# Single-residue changes in a minibinder for a Nitrospirota COQ10 START domain protein

The target was the coenzyme Q-binding protein COQ10 START domain-containing protein from Nitrospirota.

Target sequence: MPVTEHTFTIRLPIKIVWSFMSDRHEVGCLFPGCKGVKVLNDLDSIWTVRVSLGPFSRTVQMKTHTTEYREFEKLAWEAEGDNLKSTGSVALKKLSDNETQVAYRIEGHVTGHFAALQDMVVAEKLRDLAKKFIHNIKEQLEWMIEDESEVSS

Starting minibinder sequence: SKEKEARKAILNAQKHDARMRIQALNVEGRARVRQLKQRIKEEGRENAEGREEVRQLKESFAVKILALRERRLSIVRQLRALN

This is the structural model for those sequences.
Amino acid sequence: MPVTEHTFTIRLPIKIVWSFMSDRHEVGCLFPGCKGVKVLNDLDSIWTVRVSLGPFSRTVQMKTHTTEYREFEKLAWEAEGDNLKSTGSVALKKLSDNETQVAYRIEGHVTGHFAALQDMVVAEKLRDLAKKFIHNIKEQLEWMIEDESEVSS
Amino acid sequence: SKEKEARKAILNAQKHDARMRIQALNVEGRARVRQLKQRIKEEGRENAEGREEVRQLKESFAVKILALRERRLSIVRQLRALN
């Protein structure tokens, strides 16, 4: 089962990190390959994403449905597009008044013309996407936040 | 009710405005910090004074952006309470 899991820290209060993570427009601007997000309602959205797997590249529309919404704690979803199925979650934990732990998980399944790809290739792609996504998030949210070594020492 | 729907419309417009202003501040702030760091390097001021200038510029944007994010969070919670 192709899956990747990452835990990282954002130096912002948990409520602020939640407001970002739960805003599909903001998240869509930072997700690698995402060309746009159409928000249909509180639980449903359509994500237009360019997916590149080895020699294959396609733009797909992923119909996304929120399966869990626990304010300030957890967001989970499932998504489906042509030849792609995915599930994912974000879980938040307060570390301090200005520090939030984020546990990010994304799982992907390929079918159809992508089905020839081995699970290891798909898992590697998910890992690369997750790392780039996390980098984009930290850059967006933390560029103006003082490094602890610059302030406290 | 009509009052409830009018309130939702106002709140949604305010949410959109806050999002756009946050985006604009992020774009402007990153550019200004980058430019300041380059000027400091070119002037040979990569020292305590230069670092403090960068810190102050970053803090001025952080205050504005954090306030807008808190405002948007409040708006989102009000919208959810109306549903």

All structures and binding effects described here were computed and, however plausible, have not been measured.

Round 1. The change was R72K, in the binder's second helix, where the arginine formed salt bridges with target D23 and E26. The variant was a better predicted binder than the starting design and became the incumbent. The lysine kept the salt bridges and added hydrogen bonds to the side chain and backbone of target S19. Elsewhere, binder R30 gained a salt bridge with target E139. The charge at position 72 was unchanged, so the benefit probably came from geometry: the compact amino group of lysine may fit between the serine and the acidic residues more readily than the broad, flat tip of arginine.

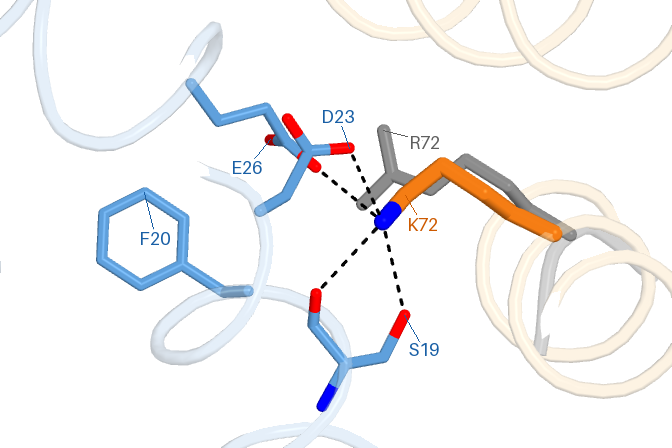
R72K is shown with target S19, F20, D23 and E26, with the old side chain in gray, the new one in orange and target residues in blue. In every panel, a dashed line is a polar contact in that particular model; only those that persist from model to model count as bonds in the text.

Round 2. R30T replaced an arginine in the first helix that made a salt bridge with target E139, hydrogen-bonded to Q140 and lay against W143. Predicted binding was about the same, and the incumbent stayed. The short threonine retained only the contact with W143. The arginine's polar interactions therefore seemed to contribute little, which also made the E139 salt bridge an unlikely source of the gain in round 1.

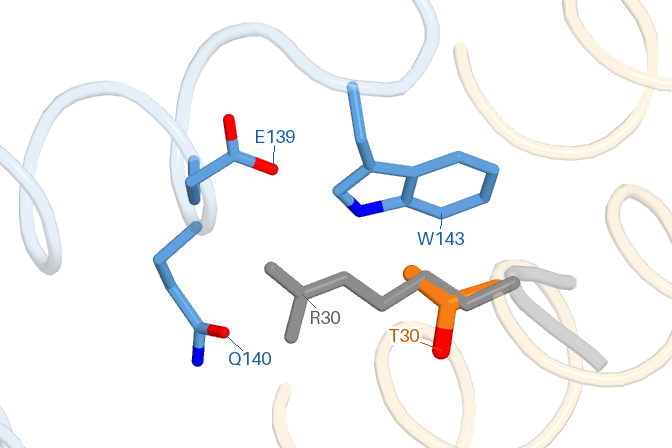
R30T is shown with target E139, Q140 and W143.

Round 3. G29A added a methyl group in the first helix, at a glycine that only grazed target W143. This variant underperformed the incumbent in silico and was dropped. The alanine rested against W143, and the surrounding contacts shifted: binder K58 reached W143 and binder I65 reached M144, while binder F61 lost its packing against W143 and binder N26 its packing against Q140. Alanine usually suits a helix better than glycine does, but here the absence of a side chain may have left room for the tryptophan to settle against F61.

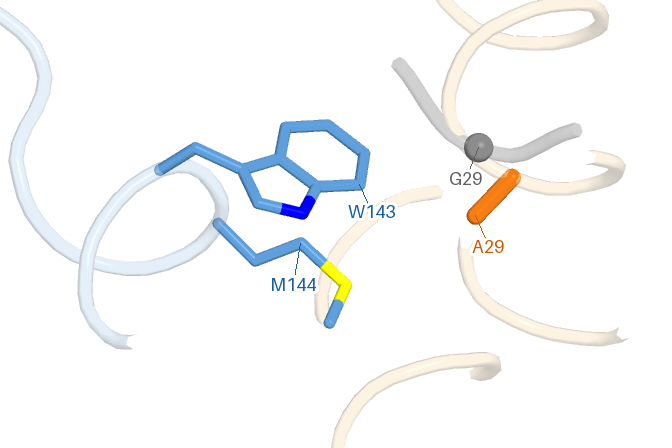
G29A is shown with target W143 and M144.

Round 4. The change N26R, also in the first helix, replaced an asparagine that lay against target Q140 and hydrogen-bonded to W143. It was expected to hurt binding and was not kept. The arginine hydrogen-bonded to Q140 and made contact with both Q140 and W143, and binder I65 also came against W143. The hydrogen bond to the tryptophan was gone. The contacts alone did not clearly explain the result, although a long, charged side chain may have been hard to accommodate so close to W143.

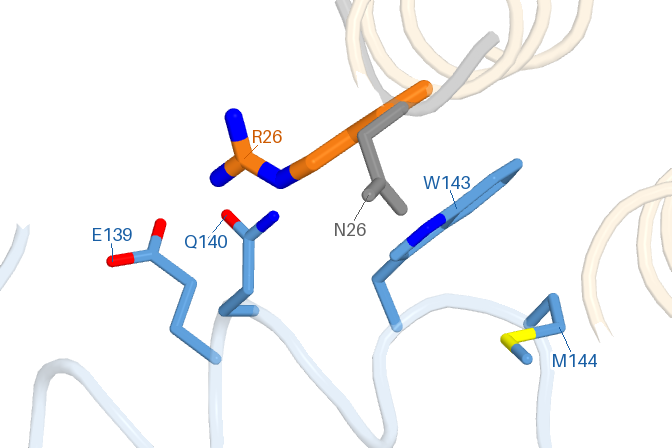
N26R is shown with target E139, Q140, W143 and M144.

Round 5. R69Y altered a second-helix position where the arginine lay against target I16 and formed a salt bridge with target E26. The variant outperformed the incumbent in silico and replaced it, so the design now carried R72K and R69Y. The tyrosine nestled among target I16, S19, F20, E26 and L141, hydrogen-bonded to E26, and made a backbone hydrogen bond with S19. Nearby, binder I65 gained contact with target M144, L66 with L12, and E70 with I16. The binder gave up the contacts of its N26 with Q140 and its L73 with S19, as well as the salt bridge from R30 to E139. The likely explanation was that this site, largely hydrophobic with an acidic edge, suited an aromatic ring bearing a hydroxyl. Tyrosine could cover the nonpolar surface and still give E26 a polar partner.

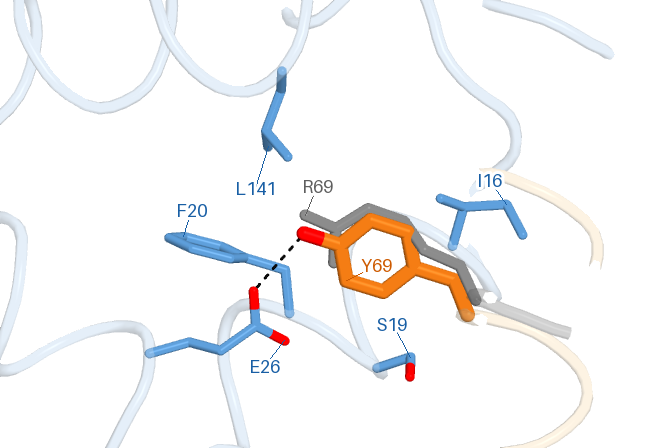
R69Y is shown with target I16, S19, F20, E26 and L141.

Round 6. K15S shortened a lysine in the binder's first helix that made only marginal contact with target D23. The variant was neither a better nor a poorer predicted binder, and the incumbent was retained. The serine had no consistent partner on the target. Binder R19 gained contact with D23, and binder R80 formed a salt bridge with target D42. The lysine had apparently been too peripheral for its charge to matter much.

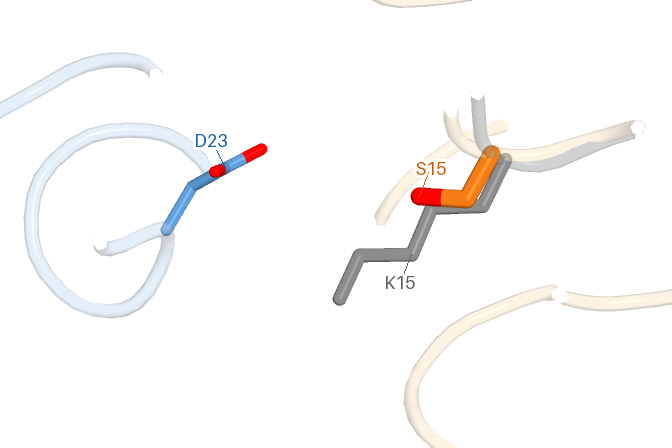
K15S is shown with target D23.

Round 7. The change R80I lay near the end of the second helix, where the arginine rested against the target's own Y69, a strand residue. It made no appreciable difference in silico and was not adopted. The isoleucine hardly reached the tyrosine. Since that contact weakened without a penalty, it was probably a minor part of the interface.

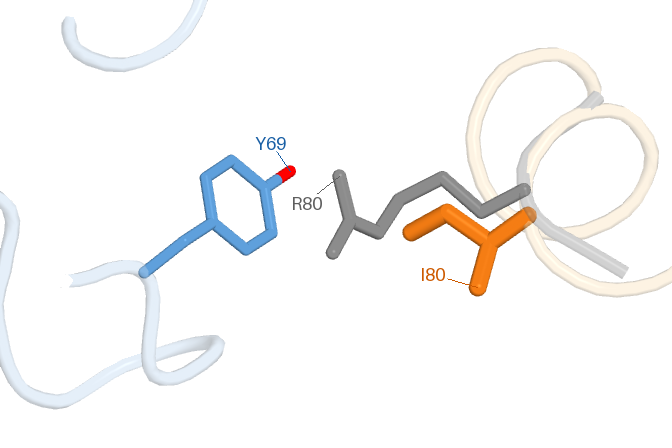
R80I is shown with target Y69.

Round 8. R51M replaced a second-helix arginine that only brushed E150, S152 and S153 at the target's C-terminal end. The variant performed on a par with the incumbent in silico, and the incumbent stood. The methionine settled against E150. A nonpolar side chain beside a glutamate near the end of a chain probably buries little hydrophobic surface, which may explain why the closer contact brought no gain.

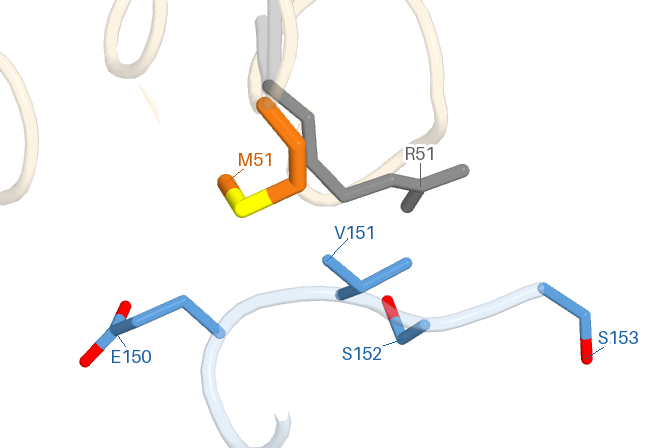
R51M is shown with target E150, V151, S152 and S153.

Round 9. K37Y put an aromatic residue in the first helix, in place of a lysine that formed a salt bridge with target E150. The change was expected neither to help nor to hurt and was not carried forward. The tyrosine found no lasting contact with the target. The lost salt bridge seemed to be worth little, as is common for charge pairs exposed to water. Unlike position 69, this position apparently offered no hydrophobic site for a ring to occupy.

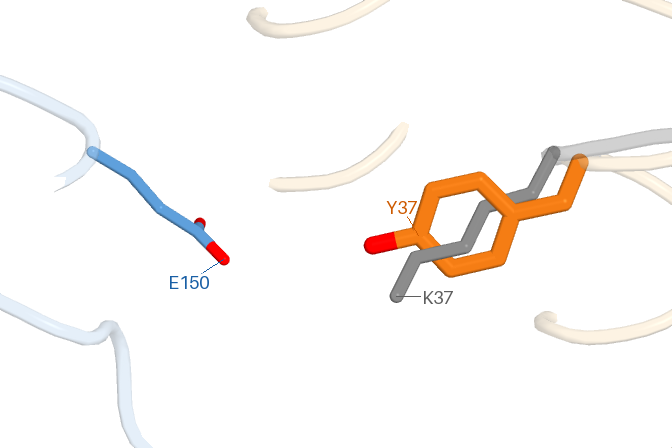
K37Y is shown with target E150.

Round 10. In R30M, the change removed an arginine that, in the current incumbent, hydrogen-bonded to target Q140 and lay against Q140 and W143. Predicted binding was essentially unchanged, so the arginine stayed. The methionine preserved the packing without the hydrogen bond, and binder N26 regained contact with Q140. Arginine, threonine and methionine all touched W143 from this position, which suggested that modest coverage of the tryptophan was sufficient and that the positive charge was optional.

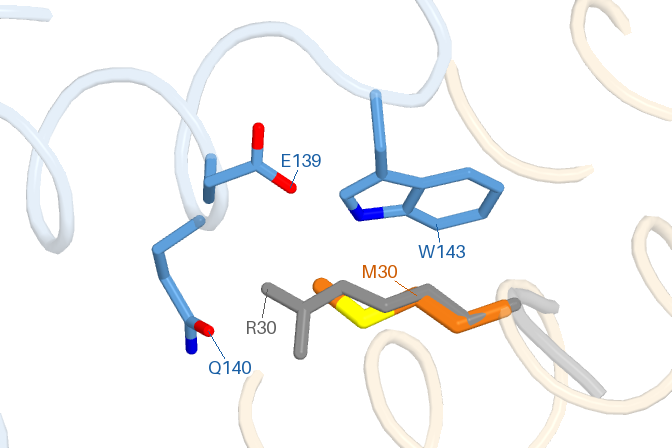
R30M is shown with target E139, Q140 and W143.

Round 11. R80H placed a histidine where the binder's arginine lay against target Y69. The variant matched the incumbent in silico and did not displace it. The histidine also rested on the tyrosine, while the distant salt bridge between binder K37 and target E150 disappeared. A ring-to-ring contact evidently offered no advantage over the arginine, and the E150 pairing again looked dispensable.

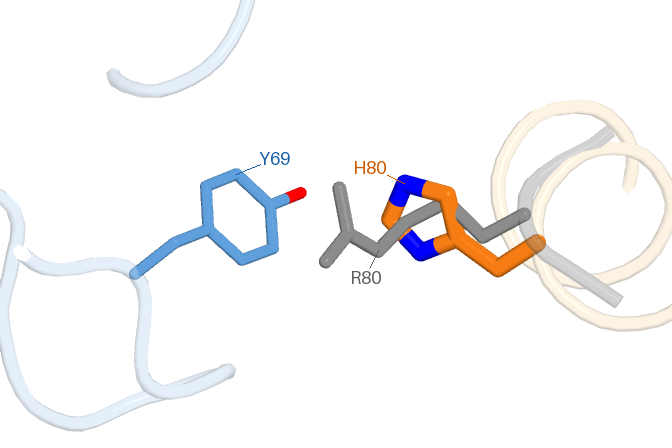
R80H is shown with target Y69.

Round 12. The change N26T exchanged the first-helix asparagine, which hydrogen-bonded to target W143, for a residue of similar size. The variant was about as good a predicted binder as the incumbent, which was kept. The threonine hydrogen-bonded to Q140 and lay against W143, as did binder I65. The hydrogen bonds from binder R30 to Q140 and from binder K72 to the S19 side chain were lost, so neither appeared essential. Threonine and the arginine of round 4 both traded a hydrogen bond to W143 for one to Q140, yet only arginine carried a penalty. Its size or charge was thus a likelier cause than the lost bond, although the two changes were made on different incumbents.

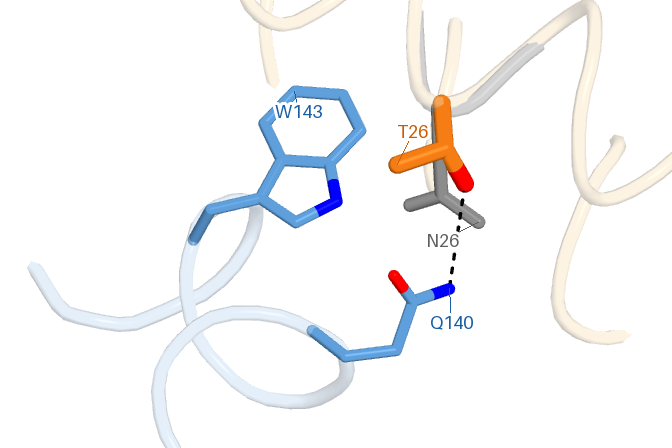
N26T is shown with target Q140 and W143.

Round 13. K58L replaced a second-helix lysine that lay against target M144 and formed a salt bridge with E150. In silico the change was neutral, and it was not retained. The leucine contacted both W143 and M144, and binder I65 also reached W143. Neither position 58 nor binder K37 paired with E150 any longer. The extra hydrophobic contact may have offset the lost charge pairs, or both effects may simply have been small.

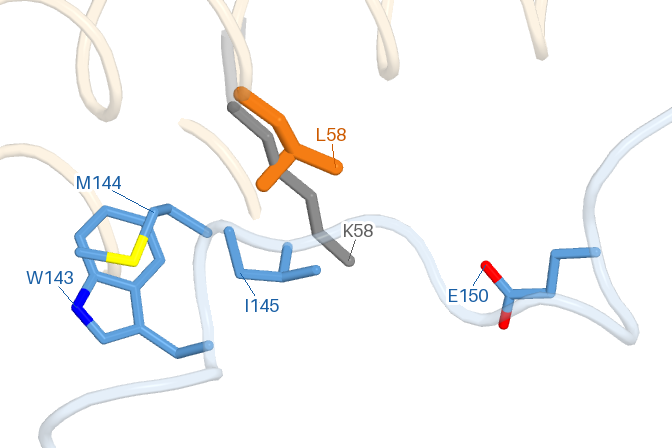
K58L is shown with target W143, M144, I145 and E150.

Round 14. R51S cut back the second-helix arginine that skimmed target E150, S152 and S153. Predicted binding stayed about level, leaving the incumbent in place. The serine made no persistent contact with the target. With charged, nonpolar and small polar residues all faring alike, position 51 appeared to lie outside the working interface.

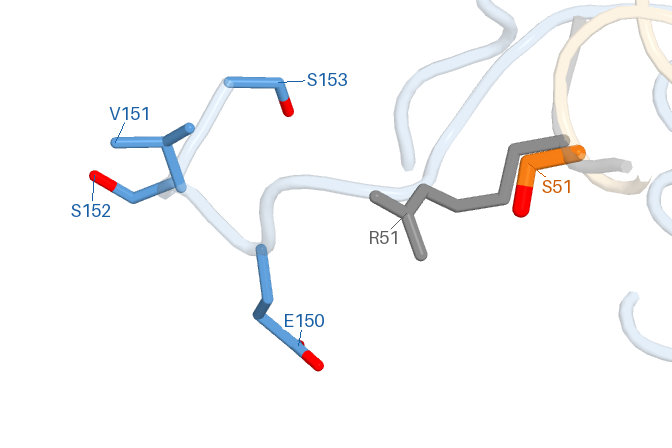
R51S is shown with target E150, V151, S152 and S153.

Round 15. R80Q substituted a neutral amide for the binder arginine that rested on target Y69. The variant neither outperformed nor underperformed the incumbent in silico and was set aside. The glutamine hydrogen-bonded to the tyrosine, and the salt bridge from binder K37 to target E150 was absent. A hydrogen bond at the edge of an interface often just replaces one with water, which could account for the lack of benefit.

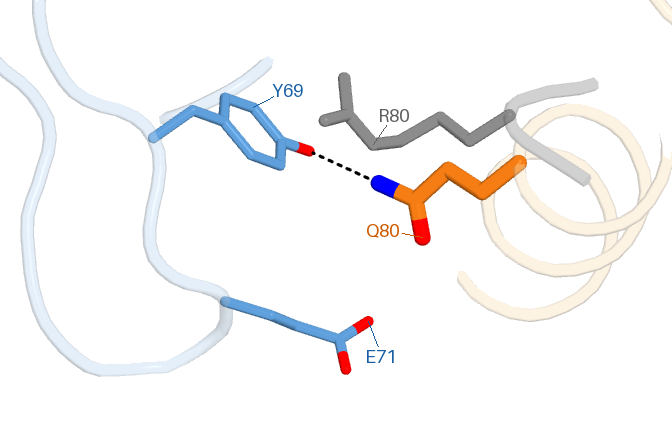
R80Q is shown with target Y69 and E71.

Round 16. R80E reversed the charge of the same arginine, whose partner was target Y69. No real effect on binding was predicted, and the incumbent remained. The glutamate hydrogen-bonded to the tyrosine but sat near the like charge of target E71. Binder K37 and K58 both lost their salt bridges with E150. That even an unfavorable charge pairing was tolerated suggested that position 80 was well exposed to solvent and only loosely constrained by the target.

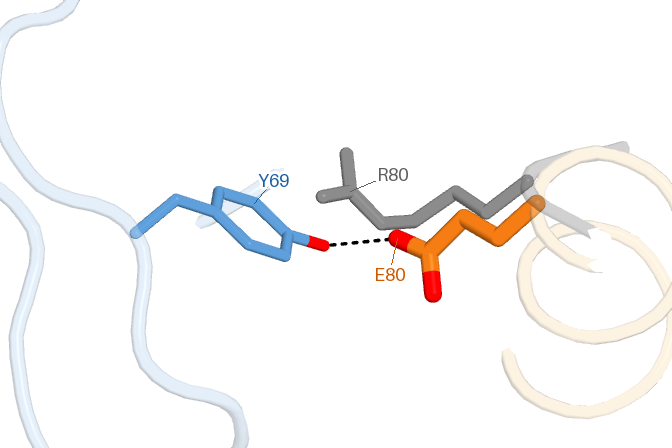
R80E is shown with target Y69.

Round 17. The change K37P introduced proline into the first helix, at the lysine that paired with target E150. The variant was comparable to the incumbent as a predicted binder and was not taken up. The proline had no stable contact with the target, and binder I65 gained contact with W143. As with K37Y, the salt bridge seemed expendable. Proline lacks the backbone hydrogen-bond donor that a helix needs, however, so this result should not be read as evidence that it is harmless to the binder's fold.

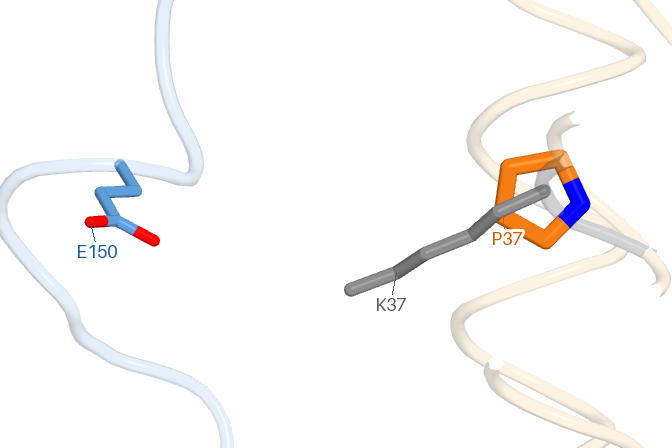
K37P is shown with target E150.

The best design overall was the incumbent from round 5, which carried R72K and R69Y. It was a far better predicted binder than the starting design, and its interface was modelled with confidence.

Final minibinder sequence: SKEKEARKAILNAQKHDARMRIQALNVEGRARVRQLKQRIKEEGRENAEGREEVRQLKESFAVKILALYERKLSIVRQLRALN

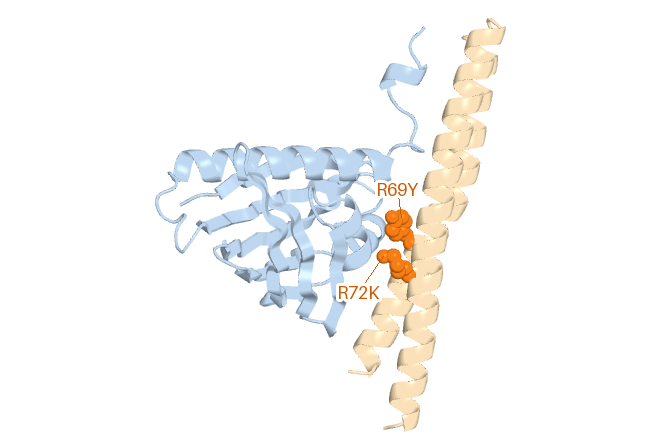
The whole final complex is shown with the target in pale blue, the binder in pale orange and the side chains that differ from the start as orange spheres.

The predictions favored a binder that engages the target's I16, S19, F20 and L141 and the adjoining acidic D23 and E26 from its second helix. At binder position 69 they favored tyrosine, whose ring covered the hydrophobic surface while a hydrogen bond satisfied E26. At position 72 they favored lysine over arginine, keeping a positive charge for D23 and E26 while also reaching S19. Binder L66, E70 and L73 extended the packing over target L12, I16, K15 and F72, and binder R19 and R77 paired with D23 and E71, although none of these was varied.

Around target W143 and M144, the predictions favored leaving room. Binder F61, A62 and I65, also untested, supplied nonpolar contacts there. Glycine was preferred to alanine at position 29, and a small polar residue such as asparagine or threonine suited position 26, so added bulk at these sites, including arginine at 26, was the thing to avoid. Binder positions 15, 30, 37, 51, 58 and 80 tolerated every replacement tried, and the predictions gave little reason to pursue salt bridges to target E139 or E150, or different contacts with target Y69.